# Side-chain swaps in a nanobody against Cx9C motif-containing protein 4

Target, mitochondrial Cx9C motif-containing protein 4 from Ophiocordyceps australis (possibly one domain of it): MTKDSPRSDVDAQPPCHPRACAIQNCLVSNNYNEAKCQAAVRALYDCCDAFYERYGNDASTPSCPMASLLQLKMRQLNKQN

Starting nanobody (VHH): QVQLVESGGGVVQTGDSLMLSCTVSGHNFSFYNMGWFRQTPRKQREFVAAINHSGKITIYGNSVKGRFTVSRDNAKNMVYLRMNSLKPEDTAVYFCAVIWIIISPSNLGDEVNYWGQGTQVTVSS

Structure prediction before any mutation:
């Protein structure tokens, strides 16, 4: 059991909410410099990926992009690295 | 599914004020971040304003800062855009949107989960 895994926040209410809050707090604290918040963004995407794995791509949570948008965002993030 | 219905658009004169409303279907409204965007025929869709789920964080596009105010009423499932000191340059179709995260204005359109149908605002000189 991974206590610090971003993927475990699928069990939050709403799912993945702590990861979304972490990104928003990071952006506010860094004057919306997204480059300084890439780790928090990846952690959310990991949680959202687990959410869709568990509940299917037709499910939704306010804290995640739609499944098709998530896949695009993950591809874009990986290309930048 | 989430449905967004904008209202309040119309034809006004330079210097007038106008308030747009957006009604959002469903019972999860209090978790949604909301935004307003606008589109003219010649330009890409432009970010106007955004408000987070609690209403505590607002951001505005540079062209409307100081003139427009975004607000929300979570009890009524509504988001508002009050537009003051309107100019002909504000003429556009205005769209309400659900945004899963509020980032810098230059990228915010990429973060939209759901778009409304749009309402026309025309500002006469």
């Amino acid at each position: 059991m991974t206590k610090d895994s971003p993927r475990s926040d699928v069990d939050a209410q709403p799912p993945c909410h702590p990861r979304a809050c972490a990104i928003q707090n990071c952006l506010v604290s860094n004057n919306y410099n997204e480059a300084k918040c890439q780790a928090a963004v990846r952690a959310l995407y990991d949680c959202c990926d687990a959410f869709y794995e568990r509940y299917g791509n037709d499910a939704s949570t306010p804290s995640c992009p739609m499944a098709s948008l998530l896949q695009l965002k993950m591809r874009q993030l990986n290309k930048q690295n | 599914q989430v449905q967004l219905v904008e209202s309040g658009g119309g034809v006004v004169q330079t210097g007038d004020s106008l308030m747009l409303s957006c009604t959002v279907s469903g019972h999860n409204f209090s978790f949604y971040n909301m935004g307003w965007f606008r589109q003219t025929p010649r330009k890409q869709r432009e970010f106007v304003a955004a408000i987070n789920h609690s209403g505590k964080i607002t951001i505005y596009g540079n062209s409307v800062k100081g003139r427009f105010t975004v607000s929300r009423d979570n009890a009524k499932n509504m988001v508002y855009l009050r537009m003051n000191s309107l100019k002909p340059e504000d003429t556009a179709v205005y769209f309400c949107a659900v945004i899963w995260i509020i980032i810098s204005p230059s990228n915010l359109g990429d973060e939209v989960n759901y778009w409304g149908q749009g309402t026309q605002v025309t500002v006469s000189s």

The modelled site comprised target residues H17, I23, Q24, L27, E34, V41, L44, Y45, L69 and K73 in helices, and P14, Y32, D58, S60, P62, C64, P65 and M66 in loops. All structures and outcomes here came from prediction, and no affinity was measured.

Numbering is sequential along each chain, without an antibody scheme, and residues belong to the nanobody unless marked as the target's. Each variant was built on and compared with the baseline, the best design up to that point. The first baseline was the starting nanobody, which could not be placed reliably on the target, so its residues had no assignable contacts.

## The CDR3 and CDR1 loops

S104L/D110G replaced two polar CDR3 residues with a hydrophobic leucine and a flexible glycine. The ranking was essentially unchanged, and the binding mode remained uncertain.

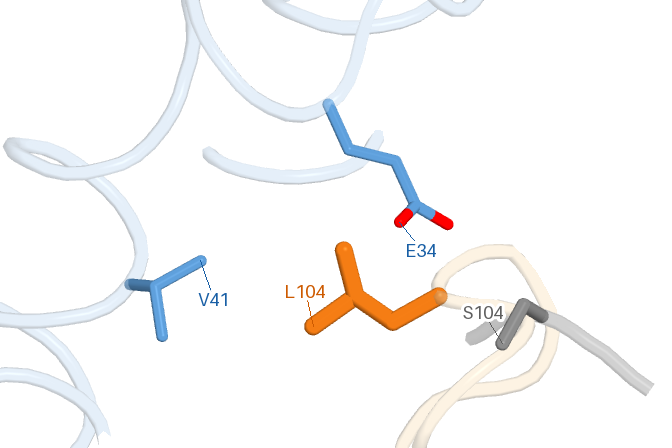
S104L near target E34 and V41, with the old binder laid onto the new pose, the old side chain in gray, the new in orange and target residues in blue. Here and below, any dashes link polar atoms that lie close in one sampled model; the text follows the consensus of the predictions, so the two can differ.

I103L/N107Y moved a side-chain branch and added an aromatic ring in CDR3. It ranked about level with the baseline. L103 lay against target L27, a plausible hydrophobic pairing, while Y107 found no consistent partner.

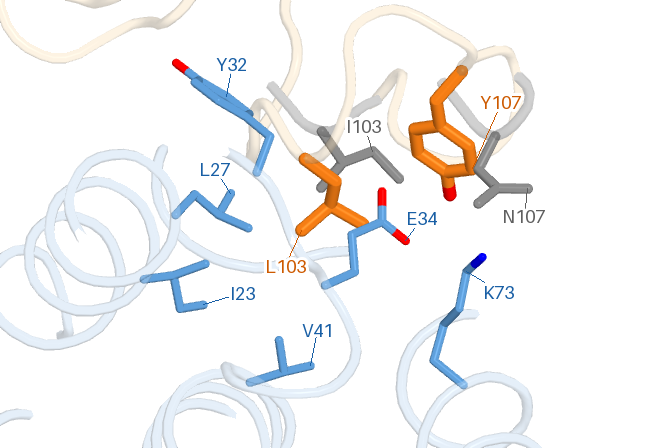
I103L/N107Y with target I23, L27, Y32 and E34.

F31Y/N107H added a hydroxyl in CDR1 and an imidazole in CDR3. Predicted binding hardly shifted, and the nanobody still lacked a dependable placement.

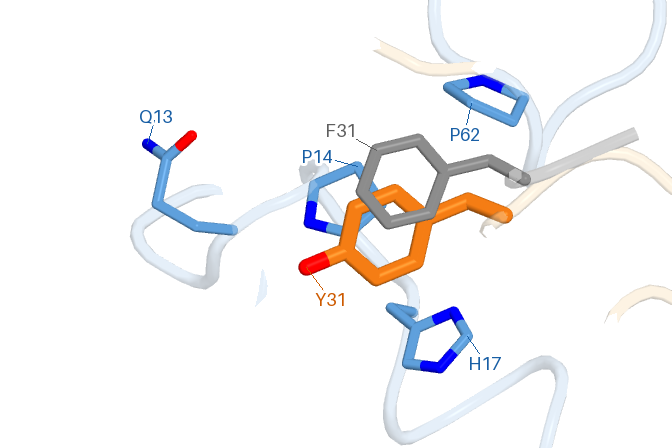
F31Y with target P14, H17 and P62.

W100S/D110Q removed a large ring and a negative charge from CDR3. This too left the ranking much as it was, with no trustworthy contacts to interpret.

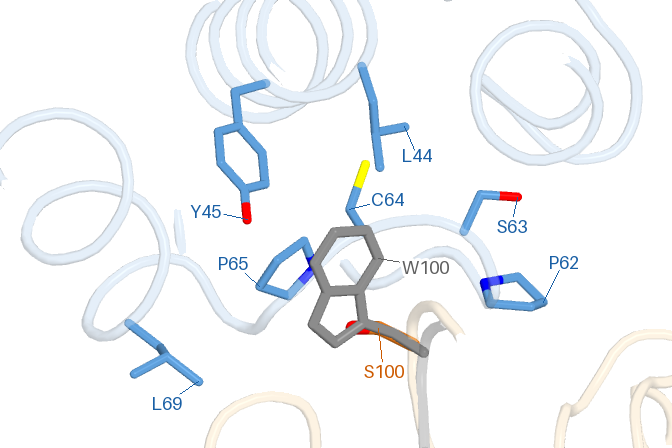
W100S with target L44, Y45, P65 and L69.

F31Y/I102P paired the CDR1 tyrosine with a proline, which restricts the backbone, in CDR3. No appreciable change in binding was predicted, although Y31 rested against target P14 and P62, and P102 against target I23.

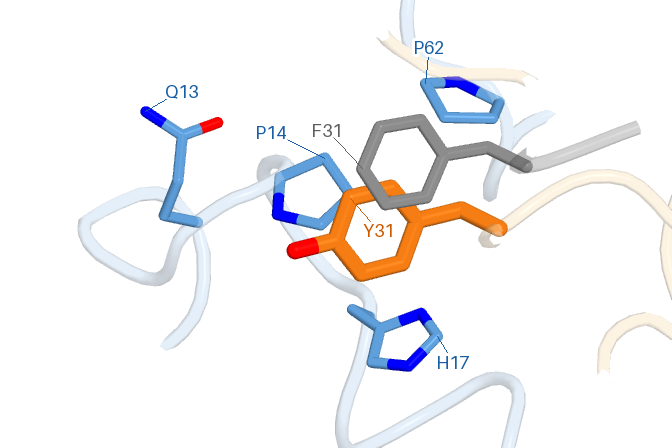
F31Y with target Q13, P14, H17 and P62.

Y32I/I102L put aliphatic residues at one position in each loop. The variant ranked alongside the baseline, and its orientation stayed unresolved.

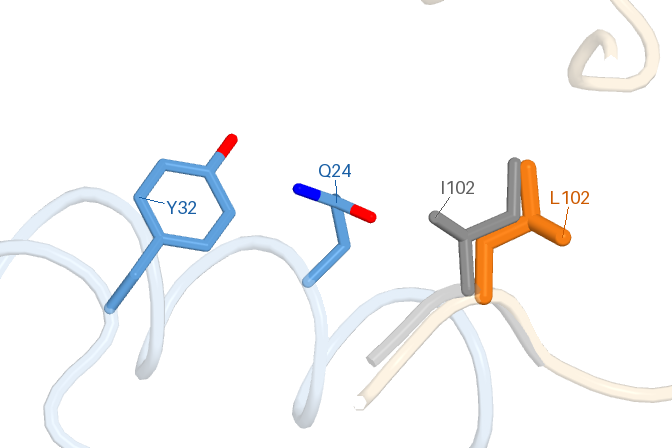
I102L with target Q24 and Y32.

## CDR3 at target E34, Y45 and K73

I103A/E111Y shortened a hydrophobic side chain and exchanged an acid for a neutral aromatic, both in CDR3. It ranked far better and became the baseline. A103 sat against target E34, and Y111 formed a hydrogen bond to the same glutamate. Alanine may have let the loop approach closely, while tyrosine offered a donor where E111 could have been repelled. The two contributions were not separated.

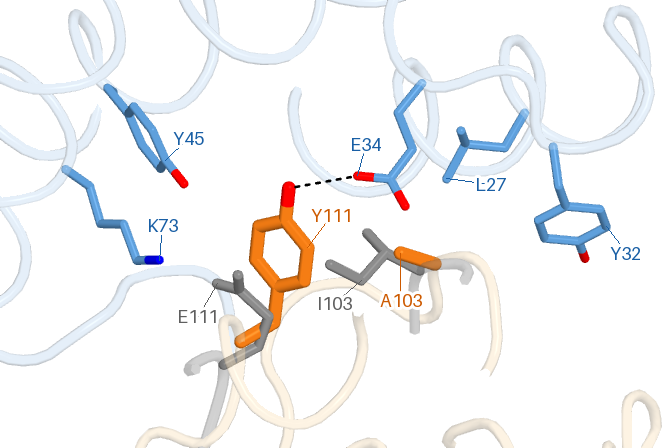
I103A/E111Y with target L27, Y32, E34, Y45 and K73.

W100F/D110E altered two neighbours of target K73. W100 had hydrogen-bonded to target Y45 and lain against target Y45, P65, L69 and K73, while D110 had bonded to that lysine through a backbone hydrogen bond. The pair was predicted to strengthen binding and was carried forward. F100 retained only the packing against target Y45 and P65, whereas E110 kept the backbone bond and added a salt bridge to target K73. Glutamate's extra methylene probably brought the charges within reach, although the smaller ring may also have helped.

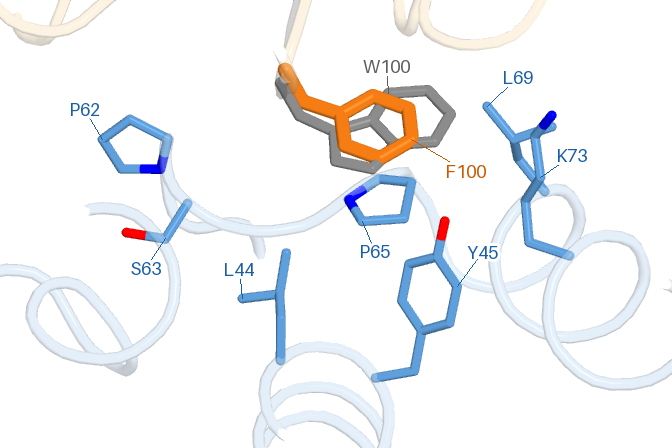
W100F/D110E with target Y45, P65, L69 and K73.

## CDR1 at target P62, and CDR3 around it

In Y32W/N107I, the outgoing Y32 had touched target P62, and N107 had both touched and hydrogen-bonded to target E34. The variant ranked far worse. W32 stayed on the proline and I107 on the glutamate, but the hydrogen bond disappeared, as did the contact between N28 and target P62. Placing a nonpolar side chain beside a carboxylate that had lost a donor was a likely cost.

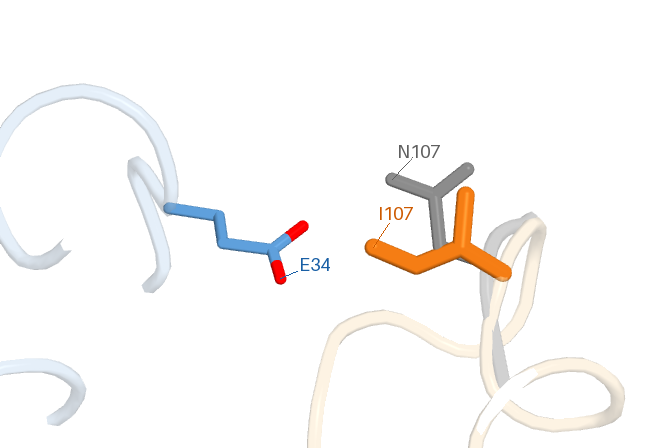
N107I with target E34.

Y32W/V112I repeated the tryptophan swap at target P62 and enlarged V112, which had only grazed target L69. Binding was predicted to weaken. Both new residues kept the old partners, so the contacts did not explain the decline. The shared Y32W was a possible liability, and the steeper drop in the preceding variant suggested an additional penalty from N107I.

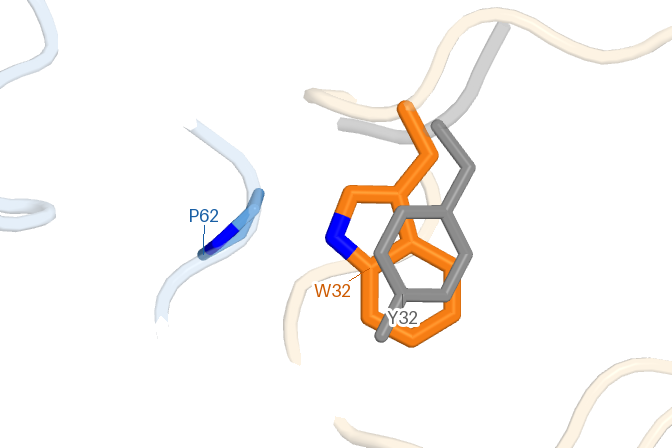
Y32W with target P62.

N28Y/F31V changed two CDR1 residues that met target P62, with F31 also covering target P14. This combination ranked worse. Y28 and V31 both reached target P62, but the contact with target P14 was gone. Aromatic faces stack well against proline rings, and valine may have been too short to span both.

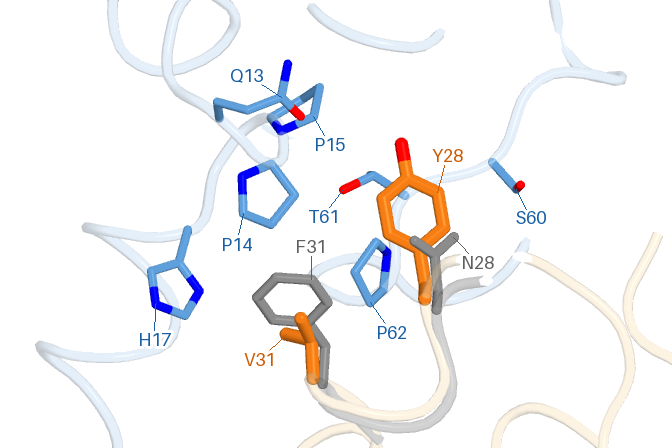
N28Y/F31V with target P14, H17, S60 and P62.

## CDR3 along target E34, M66 and the helices, with CDR1

Y111R/Y114M replaced the tyrosine hydrogen-bonded to target E34 and the one resting on target M66. A large loss of binding was predicted. R111 made a salt bridge to target E34 but brought its positive charge close to target K73, and M114 held no lasting contact. S104 and N107 lost their hydrogen bonds to target E34, and N28 left target P62. One ion pair apparently could not offset the repulsion and lost contacts.

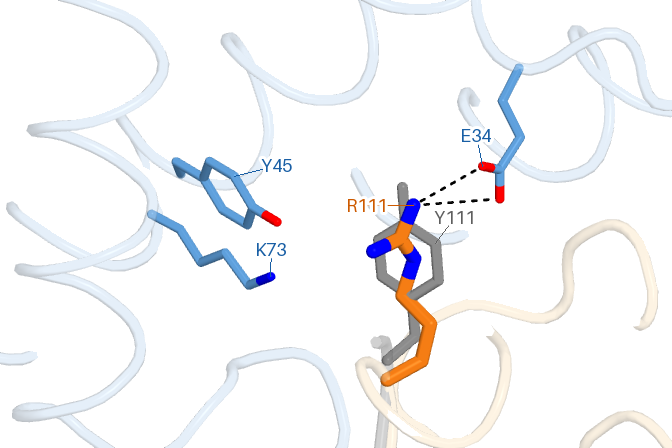
Y111R with target E34, Y45 and K73.

F31I/A103V introduced β-branched residues where F31 had spanned target P14 and P62 and A103 had adjoined target E34. The result ranked far below the baseline. I31 kept both prolines and added target H17, and V103 still met target E34. However, S104 lost a hydrogen bond to that glutamate, N107 lost its packing there, and N28 slipped off target P62. Extra bulk at 103 may have displaced its neighbours, though losing the ring at 31 could also have mattered.

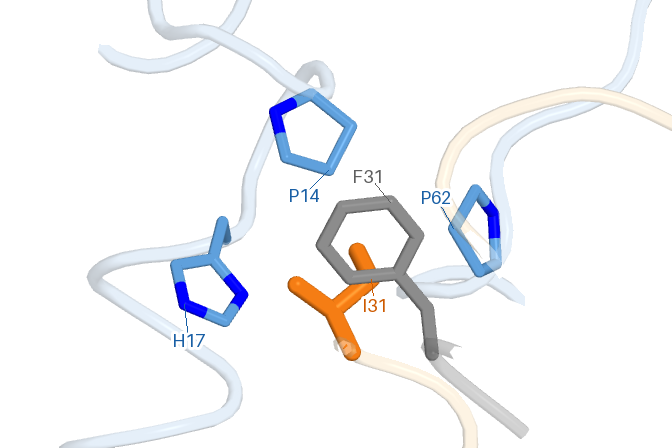
F31I with target P14, H17 and P62.

Y32V/F100Y shrank a residue touching target P62 and added a hydroxyl to the ring lying on target Y45 and P65. The ranking barely moved, and the baseline was kept. V32 held the proline contact, while Y100 added packing against target L44 and a hydrogen bond to target Y45. H27 gained target S60, T61 and P62, but N28 lost target P62 and A103 lost target E34. Gains and losses may have cancelled.

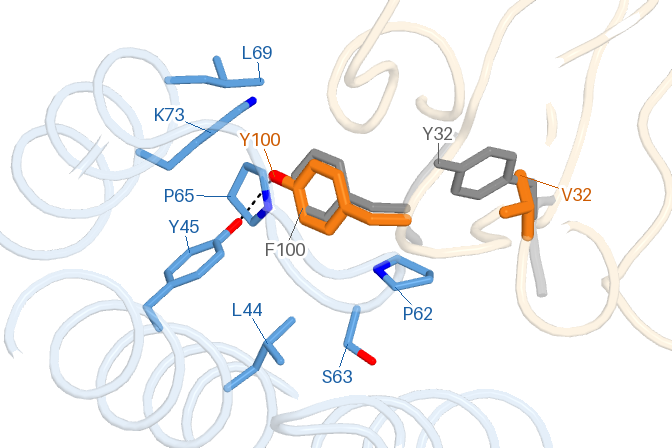
Y32V/F100Y with target L44, Y45, P62 and P65.

I101L/Y114H involved an isoleucine nestled among target I23, V41 and L44, and the tyrosine on target M66. It was predicted to weaken binding sharply. L101 kept target I23 but traded V41 and L44 for L27, H114 remained on target M66, and F31 picked up target H17. The hydrophobic patch may have fitted isoleucine's shape more closely, or the smaller, more polar histidine may have been a poorer partner for methionine.

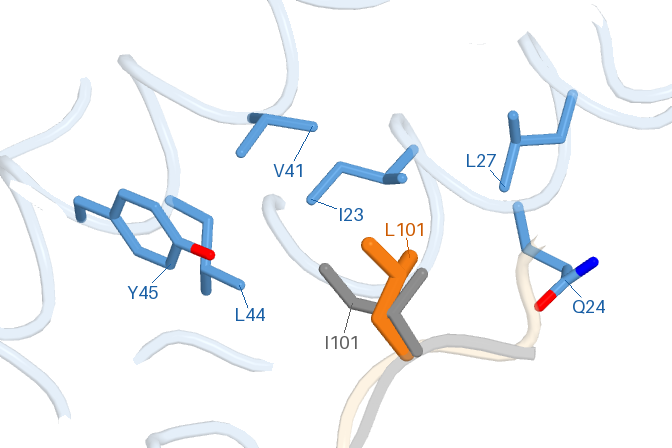
I101L with target I23, L27, V41 and L44.

I102F/Y111D changed I102, which had made a backbone hydrogen bond to target Q24, and Y111, the donor to target E34. The variant ranked much worse. F102 leaned on target Q24 without the bond, and D111 formed a salt bridge with target K73 instead of engaging E34. New contacts arose from F31, F100 and I101 to target H17, L69 and Y45, respectively. These seemingly did not compensate for two lost hydrogen bonds and an acid placed near target E34.

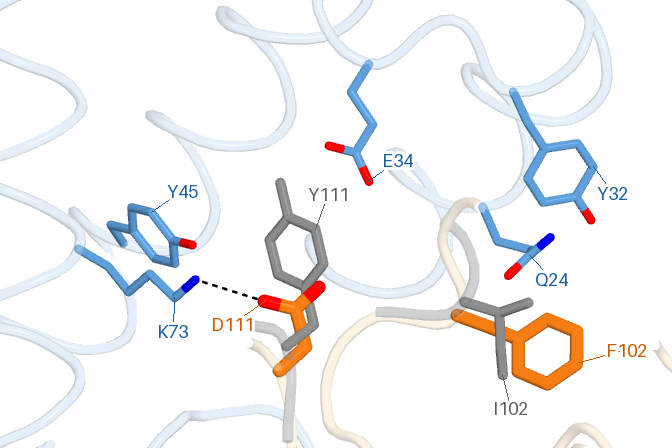
I102F/Y111D with target Q24, Y32, E34 and K73.

F31Y/I102L made conservative swaps at the ring spanning target P14 and P62 and at the residue whose backbone bonded to target Q24. Stronger binding was predicted, and this variant became the baseline. Y31 and L102 preserved the same contacts, which left the gain unexplained. Each swap had appeared earlier in variants that made no difference, so any benefit may have depended on the intervening CDR3 changes.

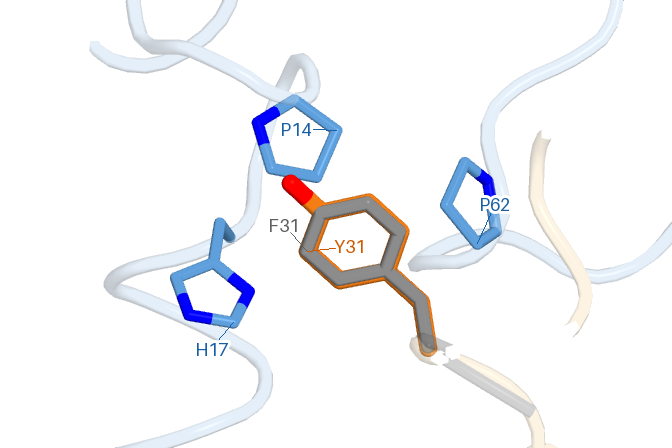
F31Y with target P14, H17 and P62.

A103H/Y114L enlarged the alanine beside target E34 and removed the ring from target M66. It ranked far worse. H103 touched target L27 and E34 and hydrogen-bonded to the latter, but L114 had no persistent partner. S104 lost its backbone hydrogen bond to target E34, N107 its packing there, and N113 its hydrogen bond to the backbone of target C64. As with valine, crowding at 103 was plausible, here compounded by the lost contact at 114.

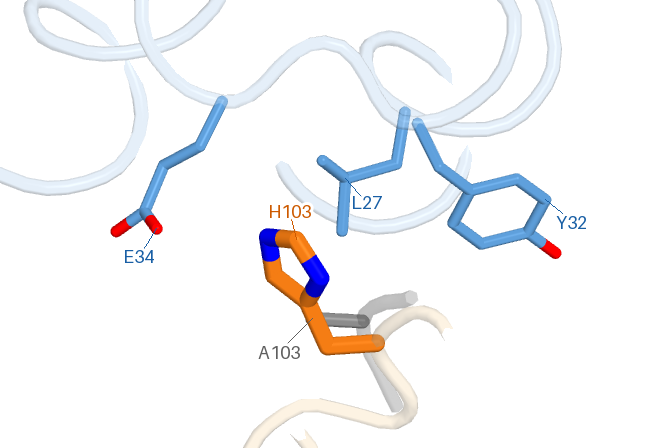
A103H with target L27, Y32 and E34.

Y111F/Y114P removed the hydroxyl that bonded to target E34 and put proline in place of the tyrosine on target M66. Predicted binding fell steeply, and the nanobody could no longer be positioned with confidence. The missing donor, the missing ring at 114 or proline's constraint on the backbone could each have contributed.

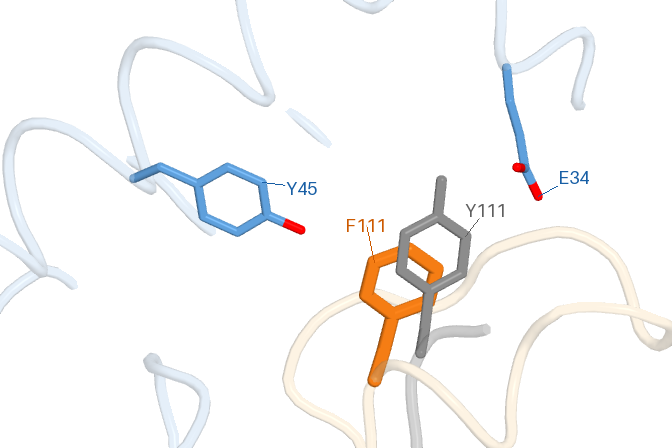
Y111F with target E34 and Y45.

## The interface as a whole

The best design carried F31Y/W100F/I102L/I103A/D110E/E111Y. It ranked far better than the start and had a confidently predicted interface.

Its sequence: QVQLVESGGGVVQTGDSLMLSCTVSGHNFSYYNMGWFRQTPRKQREFVAAINHSGKITIYGNSVKGRFTVSRDNAKNMVYLRMNSLKPEDTAVYFCAVIFILASPSNLGEYVNYWGQGTQVTVSS

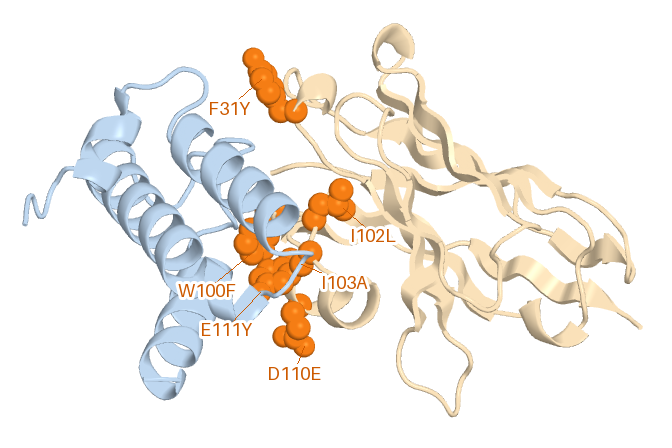
The final complex, with the target in pale blue, the nanobody in pale orange and side chains that differ from the start as orange spheres.

Because swaps came in pairs, preferences at single positions remained inferences. The predictions favored surrounding target E34 with neutral hydrogen-bonding residues, S104, N107 and Y111, with a small A103 alongside. They also favored an acid at 110 long enough to reach target K73, and a residue at 102, such as leucine, that preserved the backbone bond to target Q24.

The favored nonpolar contacts were an aromatic ring at 100 against target Y45 and P65, isoleucine at 101 against target I23 and V41, and tyrosine at 114 on target M66, next to N113 bonding to the backbone of target C64 and M66. In CDR1, an aromatic residue at 31 spanned target P14 and P62, with N28 and Y32 also meeting the latter.

The predictions argued against bulk at 103, either charge or a missing hydroxyl at 111, a hydrophobic residue at 107, tryptophan at 32 and replacement of Y114. New contacts, even salt bridges, did not lift the ranking when hydrogen bonds to target E34 were lost with them.